Q: How does an antibody grip a surface where greasy side chains lie among charged ones? Covering the first frees them from water, but covering the second is costly unless they find partners. That is the problem on this largely helical face of a bacterial RelE/ParE family toxin, from a type II toxin-antitoxin system.

The target is: MKQYRIDIAPEAGQEIEDIYLYIAEDSPDNAAGWYFVLHDKIQTLKDYPARCPLAFESSFYDYEIRNLIVGNYRVLFRIDGQIVQILHVKHGAQERKPF

The starting antibody Fv is: VH: QVQLVQSGAEVKKPGASVKVSCKAFGYIFIVYGIHWVRQAPGQGLEWVGWISPYYGDTNYAQKFQGRVTMTRDTSISTAYMELSRLRSDDTAVYYCARERLYTYNLDIWGQGTMVTVSS VL: DIQMTQSPSSVSASVGDRVTIACRASESIRNYLNWYQQRPGKAPQLLIYAASNLQSGVPSRFSGSGSGTDFTLTINSLQPEDFATYYCQQSYTDSGTFGGGTKLEIK

Folding the sequences together gives this model.
Amino acid sequence: MKQYRIDIAPEAGQEIEDIYLYIAEDSPDNAAGWYFVLHDKIQTLKDYPARCPLAFESSFYDYEIRNLIVGNYRVLFRIDGQIVQILHVKHGAQERKPF
Amino acid sequence: QVQLVQSGAEVKKPGASVKVSCKAFGYIFIVYGIHWVRQAPGQGLEWVGWISPYYGDTNYAQKFQGRVTMTRDTSISTAYMELSRLRSDDTAVYYCARERLYTYNLDIWGQGTMVTVSS
Amino acid sequence: DIQMTQSPSSVSASVGDRVTIACRASESIRNYLNWYQQRPGKAPQLLIYAASNLQSGVPSRFSGSGSGTDFTLTINSLQPEDFATYYCQQSYTDSGTFGGGTKLEIK
Repeated sequence: MKQYRIDIAPEAGQEIEDIYLYIAEDSPDNAAGWYFVLHDKIQTLKDYPARCPLAFESSFYDYEIRNLIVGNYRVLFRIDGQIVQILHVKHGAQERKPF
Repeated sequence: QVQLVQSGAEVKKPGASVKVSCKAFGYIFIVYGIHWVRQAPGQGLEWVGWISPYYGDTNYAQKFQGRVTMTRDTSISTAYMELSRLRSDDTAVYYCARERLYTYNLDIWGQGTMVTVSS
Repeated sequence: DIQMTQSPSSVSASVGDRVTIACRASESIRNYLNWYQQRPGKAPQLLIYAASNLQSGVPSRFSGSGSGTDFTLTINSLQPEDFATYYCQQSYTDSGTFGGGTKLEIK
């Protein structure tokens, strides 16, 4: 089995934590649910990550940036060899601009 | 408000086992990883292992493989570390610490549990 | 396993001095490097994560830099409360290896 390794950039980790804490202000149970759905969806990128379409943000860089949709959030990542690098997690309504 | 509270000091004889508890307050226990780190008197920090409270999976430092078991009881937000076949060089303060979500750092530490192994 | 080497093992400095502590990894850990402060008799406290990010509540006189294998912690304008031992830790692998520590003594 040829699986990719998942690396979460510190910036993405901080964004995930910020979103988690935001949801938890209203509902700790919903926050935990959201976190584990996000985690499980990110783990699917171990297989066939190129299935995910290019993100608009890719136009700002000299490498491909893809996105995985998780509810109202976009998981922005790049594929670098056998590593899937999670770069950012953004709300779907956020402006699409350089990082 | 967010804190980890550990069980009290233990005195053990060589060959015995010790089980240290770490109870979480003020946050959702299953979401964050728990690490165990020890410090022998006058020495540095030594990583012992890690447990995912949600999944229950663990990873142990090679030197502790076969002697350490990390478990948890999610109903009481408590993690445990058990170290068996104790020897005098296991005398140390044992800390539990919470791993932040995906930022891979230990932001909340328990107060530590002194384990003394003496003949 | 990734080995983490800290230097120096101890340093003496005066209040107001600038102190730099080094940490070297045996192989690249990119920016997965954390710094902790431990005062005598206390649990460690997080200072810096991801090589250069200051933890909330940590004074701005602390800064971190580096990537790959070579990292530094800098304390500008040393204060009396900075007397402590400092540890680096790699978080690139799931093994969480610590450096040997650097004891900072105030003259």

A: The structures and binding effects here are model predictions, and experiments might show something different. Numbering runs sequentially along each chain and follows no antibody convention.

Q: Heavy-chain Thr103, in CDR-H3, rests against target Gly13. True or false: the Thr103Leu candidate is predicted to outperform the starting design in binding the target.

A: True, it is predicted to outperform it. Leucine still covers target Gly13 and also reaches Glu17, one helical turn along. Glycine has no side chain, so a larger nonpolar group probably fills the space above it better. A few contacts disappear elsewhere, including a hydrogen bond from heavy-chain Arg100 to target Gln14. This candidate becomes the incumbent, the design that further mutations build on.

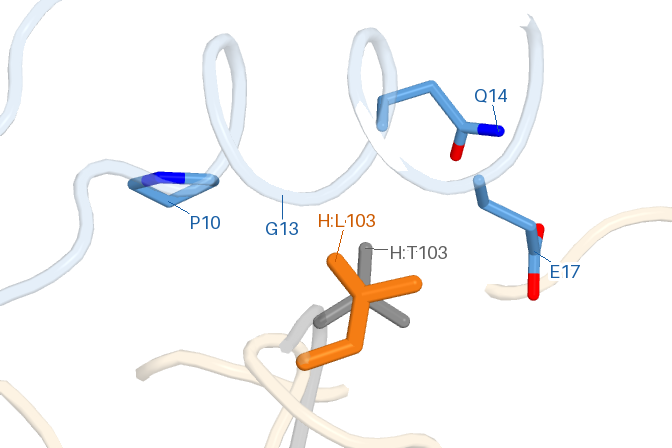
Heavy-chain Thr103Leu is shown with the old side chain in gray, the new one in orange, and target Pro10, Gly13, Gln14 and Glu17 in blue. Throughout, dashed lines are the polar contacts of just the one model drawn; only those that persist from model to model count as bonds in the text.

Q: In the same loop, heavy-chain Arg100 forms a salt bridge with target Glu17. Relative to the incumbent, would Arg100Tyr be expected to raise or lower binding?

A: Lower it, most likely, and by a lot. The antibody shifts on the target, and the tyrosine only grazes target Ile8 and Gly13. Heavy-chain Val31, Leu103 and Tyr104 lose their respective contacts with target Ala32, Glu17 and Ile8. A neutral, rigid ring cannot replace the charge pair, and its shape may be what unsettles the neighbors. Arginine stays.

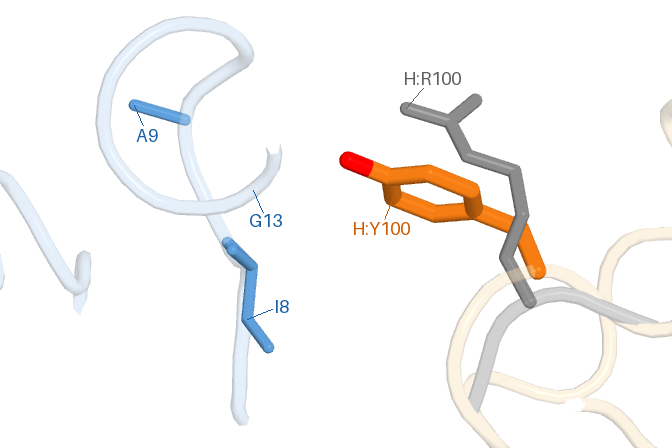
Heavy-chain Arg100Tyr is shown near target Ile8, Ala9 and Gly13, with the old binder laid onto the new pose.

Q: In CDR-H1, heavy-chain Ile30 touches target Phe36, while heavy-chain Val31 nestles among target Tyr20, Ala32, Tyr35 and Phe36. Does Ile30Thr/Val31Phe make this a better binder?

A: No, a worse one, according to the prediction. The threonine has no lasting contact with the target, and the phenylalanine keeps three of valine's partners but loses target Tyr35. Heavy-chain Leu103 also trades target Glu17 for Gln14. Lost nonpolar contact at one position or an awkwardly large ring at the other could be responsible, but the two cannot be separated here. Neither is kept.

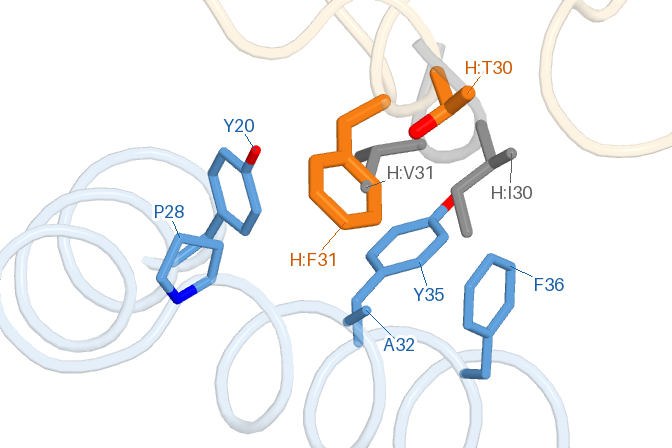
Heavy-chain Ile30Thr/Val31Phe is shown with target Tyr20, Pro28, Ala32, Tyr35 and Phe36.

Q: Heavy-chain Tyr54, in CDR-H2, also lies against target Phe36. Would ordering Tyr54Ile give me a better binder than I have now?

A: No, the expectation is a worse binder. Isoleucine still touches target Phe36, but neighboring heavy-chain Tyr55 no longer does. A flat aromatic ring may suit this spot, and support the adjacent tyrosine, better than a branched side chain can. The incumbent stands.

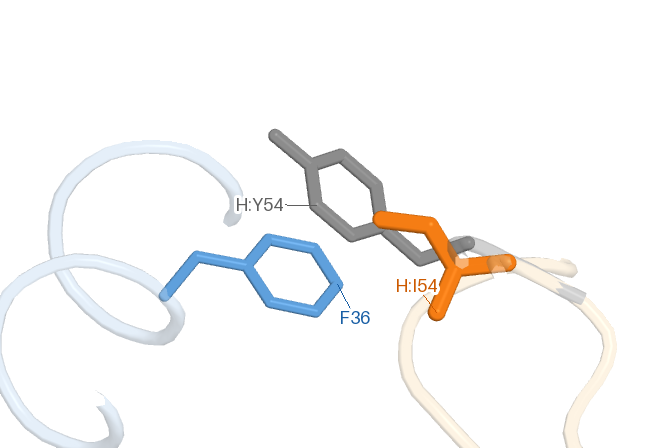
Heavy-chain Tyr54Ile is shown beside target Phe36.

Q: Light-chain Tyr92, in CDR-L3, leans on target Arg5 and makes a backbone hydrogen bond to it. Can you tell me whether Tyr92Phe damages the interface?

A: No, predicted binding likely holds. Phenylalanine still lies against target Arg5, although the hydrogen bond goes, as does the contact between heavy-chain Leu103 and target Glu17. Neither that bond nor the tyrosine's hydroxyl seems to contribute much. A tie leaves the incumbent in place.

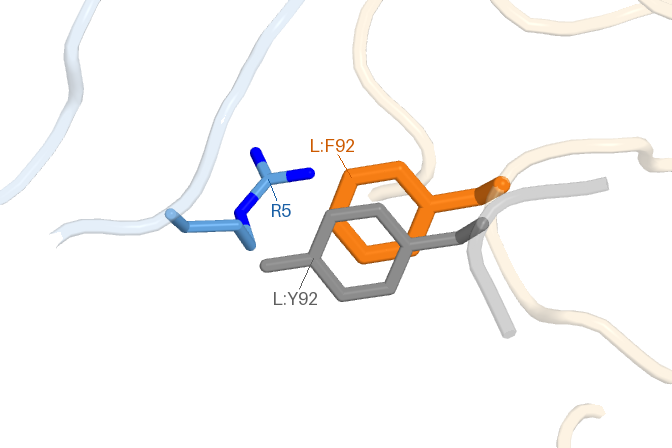
Light-chain Tyr92Phe is shown beside target Arg5.

Q: Heavy-chain Tyr102 sits against target Ile8, Ile16 and His39, hydrogen-bonding to the histidine, and heavy-chain Leu103 covers target Gly13 and Glu17. True or false: Tyr102Gln/Leu103Asn would outperform the incumbent.

A: False, it is predicted to underperform badly. The glutamine touches target Ile8, pairs with it backbone to backbone, and hydrogen-bonds to target Gln43, while the asparagine merely brushes target Asp7, Ile8 and Pro10. The antibody moves, gaining contacts with target Leu21 and Glu17 but giving up others with Pro28, Ala32 and Tyr35. The new hydrogen bonds apparently cannot repay the loss of two large hydrophobic side chains from CDR-H3, though each mutation's share is unknown. Both are dropped.

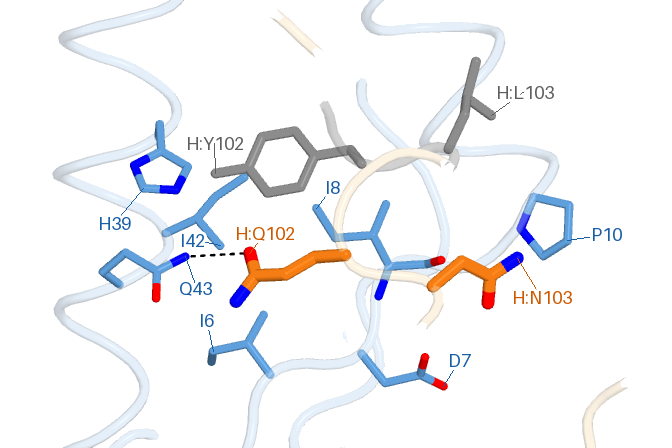
Heavy-chain Tyr102Gln/Leu103Asn is shown with target residues including Asp7, Ile8, Pro10, His39 and Gln43.

Q: Light-chain Tyr92Asn removes the ring that lies on target Arg5. Relative to the incumbent, would it be expected to raise or lower binding?

A: Neither; predicted binding stays about the same. Asparagine hardly reaches target Arg5, and light-chain Arg30 now sits near that like charge with no evident net cost. Together with the phenylalanine result, this suggests that the ring here carries little of the interface. The incumbent is unchanged.

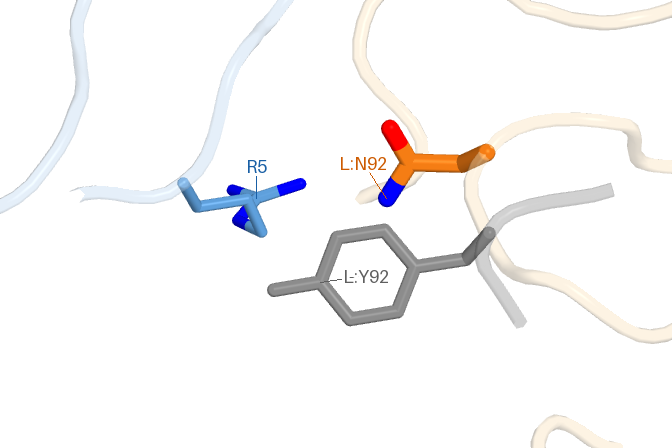
Light-chain Tyr92Asn is shown beside target Arg5.

Q: Light-chain Tyr32, in CDR-L1, touches and hydrogen-bonds to target Asp7. Does light-chain Tyr32Trp/Tyr92Phe, which also alters the ring on target Arg5, make this a better binder?

A: No, it is predicted to be about the same. Tryptophan settles against target Pro10 in place of Asp7, the phenylalanine only skims target Arg5, and heavy-chain Leu103 adds a contact with target Gln14. New packing may offset the lost hydrogen bonds, or those bonds may matter little. The pair is not carried forward.

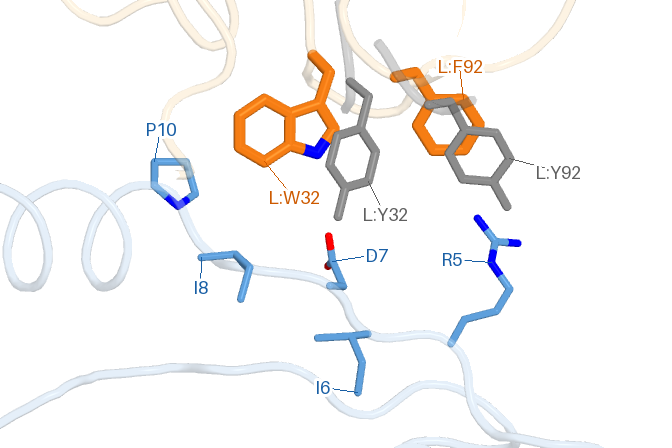
Light-chain Tyr32Trp/Tyr92Phe is shown with target Arg5, Ile6, Asp7, Ile8 and Pro10.

Q: Light-chain Asn53, in CDR-L2, makes only glancing contact with target Pro10. Would ordering Asn53Tyr give me a better binder than I have now?

A: Yes, a better binder is predicted. Tyrosine makes full contact with target Pro10. Aromatic faces pair well with proline rings, and the larger side chain probably closes a gap that asparagine leaves open. The mutation joins heavy-chain Thr103Leu in the incumbent.

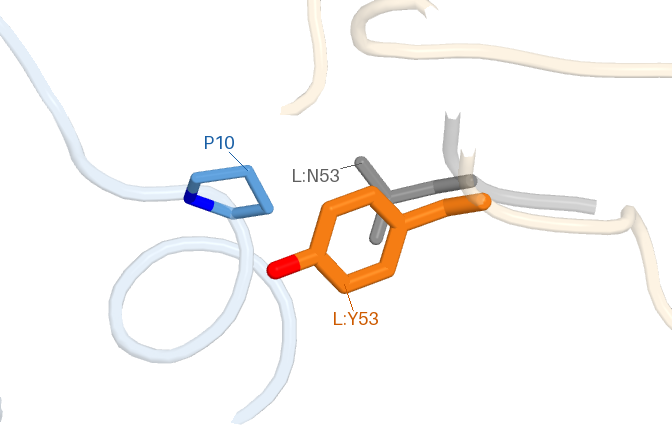
Light-chain Asn53Tyr is shown beside target Pro10.

Q: Heavy-chain Leu101 touches target Tyr20 and Tyr35, while light-chain Gly96, in CDR-L3, has no consistent target contact. Can you tell me whether heavy-chain Leu101Pro/light-chain Gly96Trp damages the interface?

A: No, it likely benefits binding in the model. Proline keeps only target Tyr35, and the tryptophan finds no regular partner on the target either. Elsewhere, heavy-chain Tyr102 gains contact with target Ile42, and light-chain Tyr49, in the framework, hydrogen-bonds to target Gln14. The mutated residues' own contacts do not explain the gain. Proline might stiffen CDR-H3, or tryptophan might brace it from behind, but neither can take the credit alone. Both enter the incumbent.

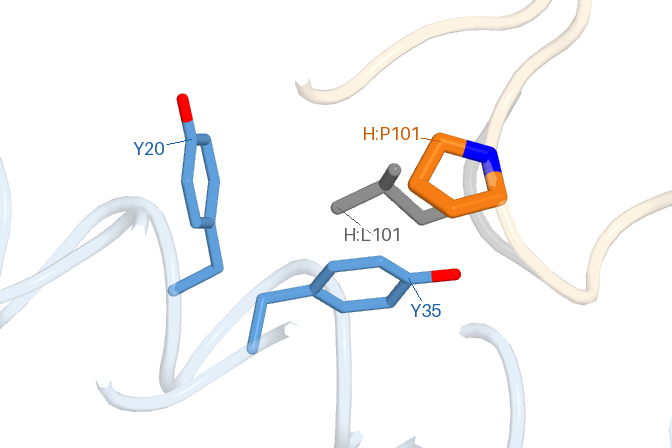
Heavy-chain Leu101Pro is shown with target Tyr20 and Tyr35.

Q: Heavy-chain Tyr102 now lies among target Ile8, Ile16, Tyr35, His39 and Ile42, still hydrogen-bonded to the histidine, and heavy-chain Ile30 touches target Phe36. True or false: Ile30Val/Tyr102Met would outperform the incumbent.

A: False, the two are predicted to tie. The shorter valine scarcely reaches target Phe36. Methionine loses target Ile16 and the hydrogen bond but keeps the other four partners, which suggests that a flexible nonpolar chain can fill much the same space as the ring. Neither mutation is adopted.

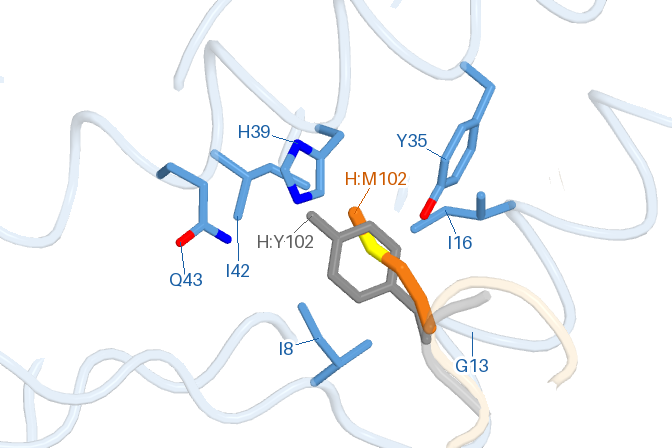
Heavy-chain Tyr102Met is shown with target residues including Ile8, Ile16, Tyr35, His39 and Ile42.

Q: Heavy-chain Tyr102Phe removes just the hydroxyl from the residue that bonds to target His39. Relative to the incumbent, would it be expected to raise or lower binding?

A: Neither; it would likely leave modelled binding unchanged. The ring keeps target Ile8, Ile16, Tyr35 and His39 but loses Ile42, and heavy-chain Tyr55 picks up a hydrogen bond to target His39. Nonpolar bulk seems to matter more than the hydroxyl, although the replacement bond may compensate. Tyrosine remains.

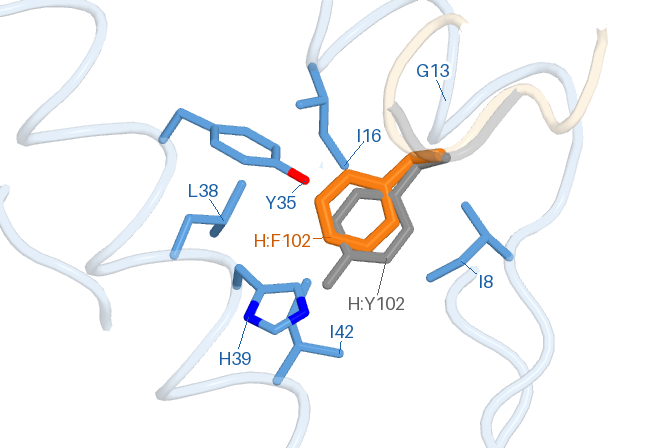
Heavy-chain Tyr102Phe is shown with target residues including Ile8, Ile16, Tyr35, Leu38, His39 and Ile42.

Q: Heavy-chain Arg100 still pairs with the charge of target Glu17. Does Arg100Leu make this a better binder?

A: No, it is predicted to make a worse one. Leucine touches target Glu17 but cannot balance its charge. Heavy-chain Tyr102 loses target Ile42, heavy-chain Leu103 exchanges target Glu17 for Pro10, and light-chain Arg30 comes near the positive target Arg5. With both tyrosine and leucine falling short, the missing salt bridge is the likely common cause. Arginine is retained.

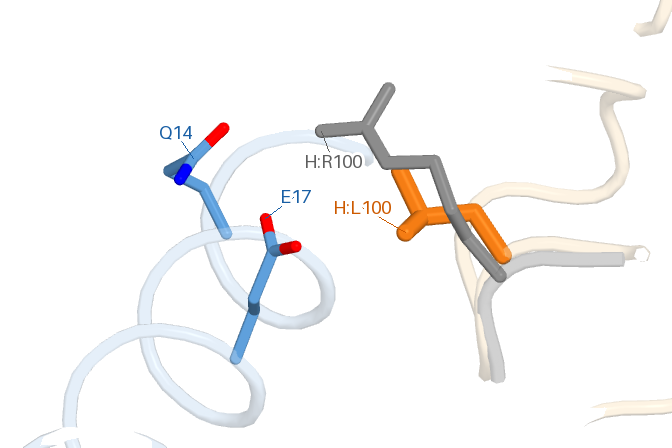
Heavy-chain Arg100Leu is shown with target Gln14 and Glu17.

Q: Heavy-chain Ile28, in CDR-H1, rests on target Tyr20 and Pro28. Would ordering Ile28Val give me a better binder than I have now?

A: No, expect an equivalent binder. Valine keeps target Pro28 and lets go of Tyr20, a contact that apparently adds little. The incumbent stays as it is.

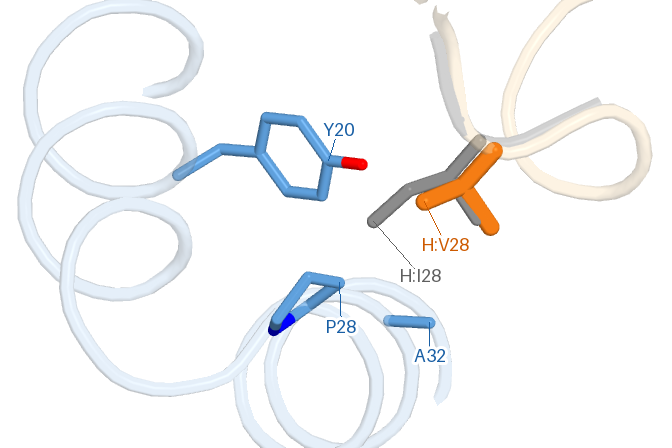
Heavy-chain Ile28Val is shown with target Tyr20, Pro28 and Ala32.

Q: Heavy-chain Ile28Thr puts a polar group beside those same two target residues. Can you tell me whether that damages the interface?

A: No, binding is predicted to hold. Threonine exchanges the nonpolar contacts for a hydrogen bond to target Tyr20. The position seems to accept either chemistry, and isoleucine is kept.

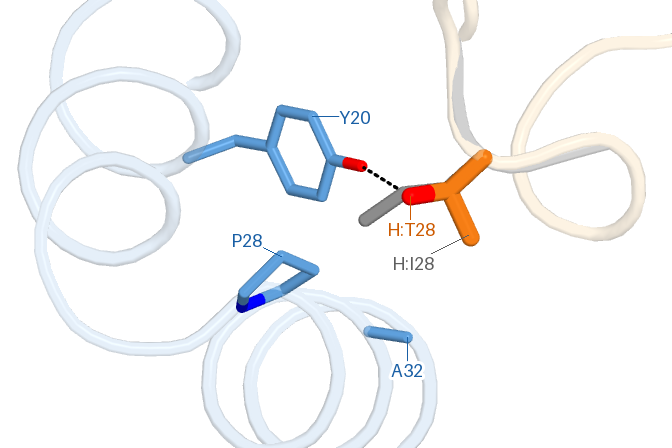
Heavy-chain Ile28Thr is shown with target Tyr20, Pro28 and Ala32.

Q: Which candidate comes out best overall?

A: The one carrying heavy-chain Leu101Pro/Thr103Leu and light-chain Asn53Tyr/Gly96Trp. It is predicted to bind far better than the start, and its interface is modelled with confidence.

Its sequence is: VH: QVQLVQSGAEVKKPGASVKVSCKAFGYIFIVYGIHWVRQAPGQGLEWVGWISPYYGDTNYAQKFQGRVTMTRDTSISTAYMELSRLRSDDTAVYYCARERPYLYNLDIWGQGTMVTVSS VL: DIQMTQSPSSVSASVGDRVTIACRASESIRNYLNWYQQRPGKAPQLLIYAASYLQSGVPSRFSGSGSGTDFTLTINSLQPEDFATYYCQQSYTDSWTFGGGTKLEIK

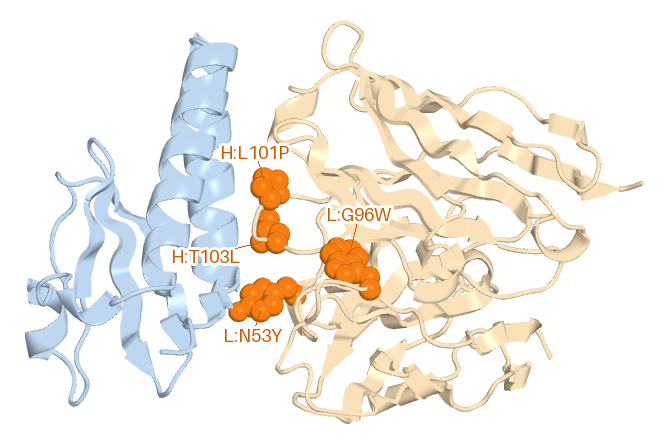
The whole final complex is shown with the target in pale blue, the binder in pale orange, and the side chains that differ from the start as orange spheres.

Q: So what does this target want from a binder?

A: The predictions favor a CDR-H3 that combines a positive charge with nonpolar bulk. On the heavy chain, that means Arg100 facing target Glu17, a large hydrophobic residue at 102 against target Ile8, Tyr35 and His39, and leucine at 103 over target Gly13. Tyrosine, phenylalanine and methionine all appear to serve at heavy-chain 102. Heavy-chain Pro101 and light-chain Trp96 are favored as a pair.

Around that loop, they favor tyrosine at heavy-chain 54 against target Phe36, and at light-chain 53 against target Pro10, where the final model also shows a hydrogen bond to target Glu11. Heavy-chain 28 and light-chain 92 tolerate smaller or more polar residues.

The heavy-chain changes they disfavor are removing the charge at 100, making 102 and 103 polar together, exchanging the ring at 54 for isoleucine, and combining threonine at 30 with phenylalanine at 31.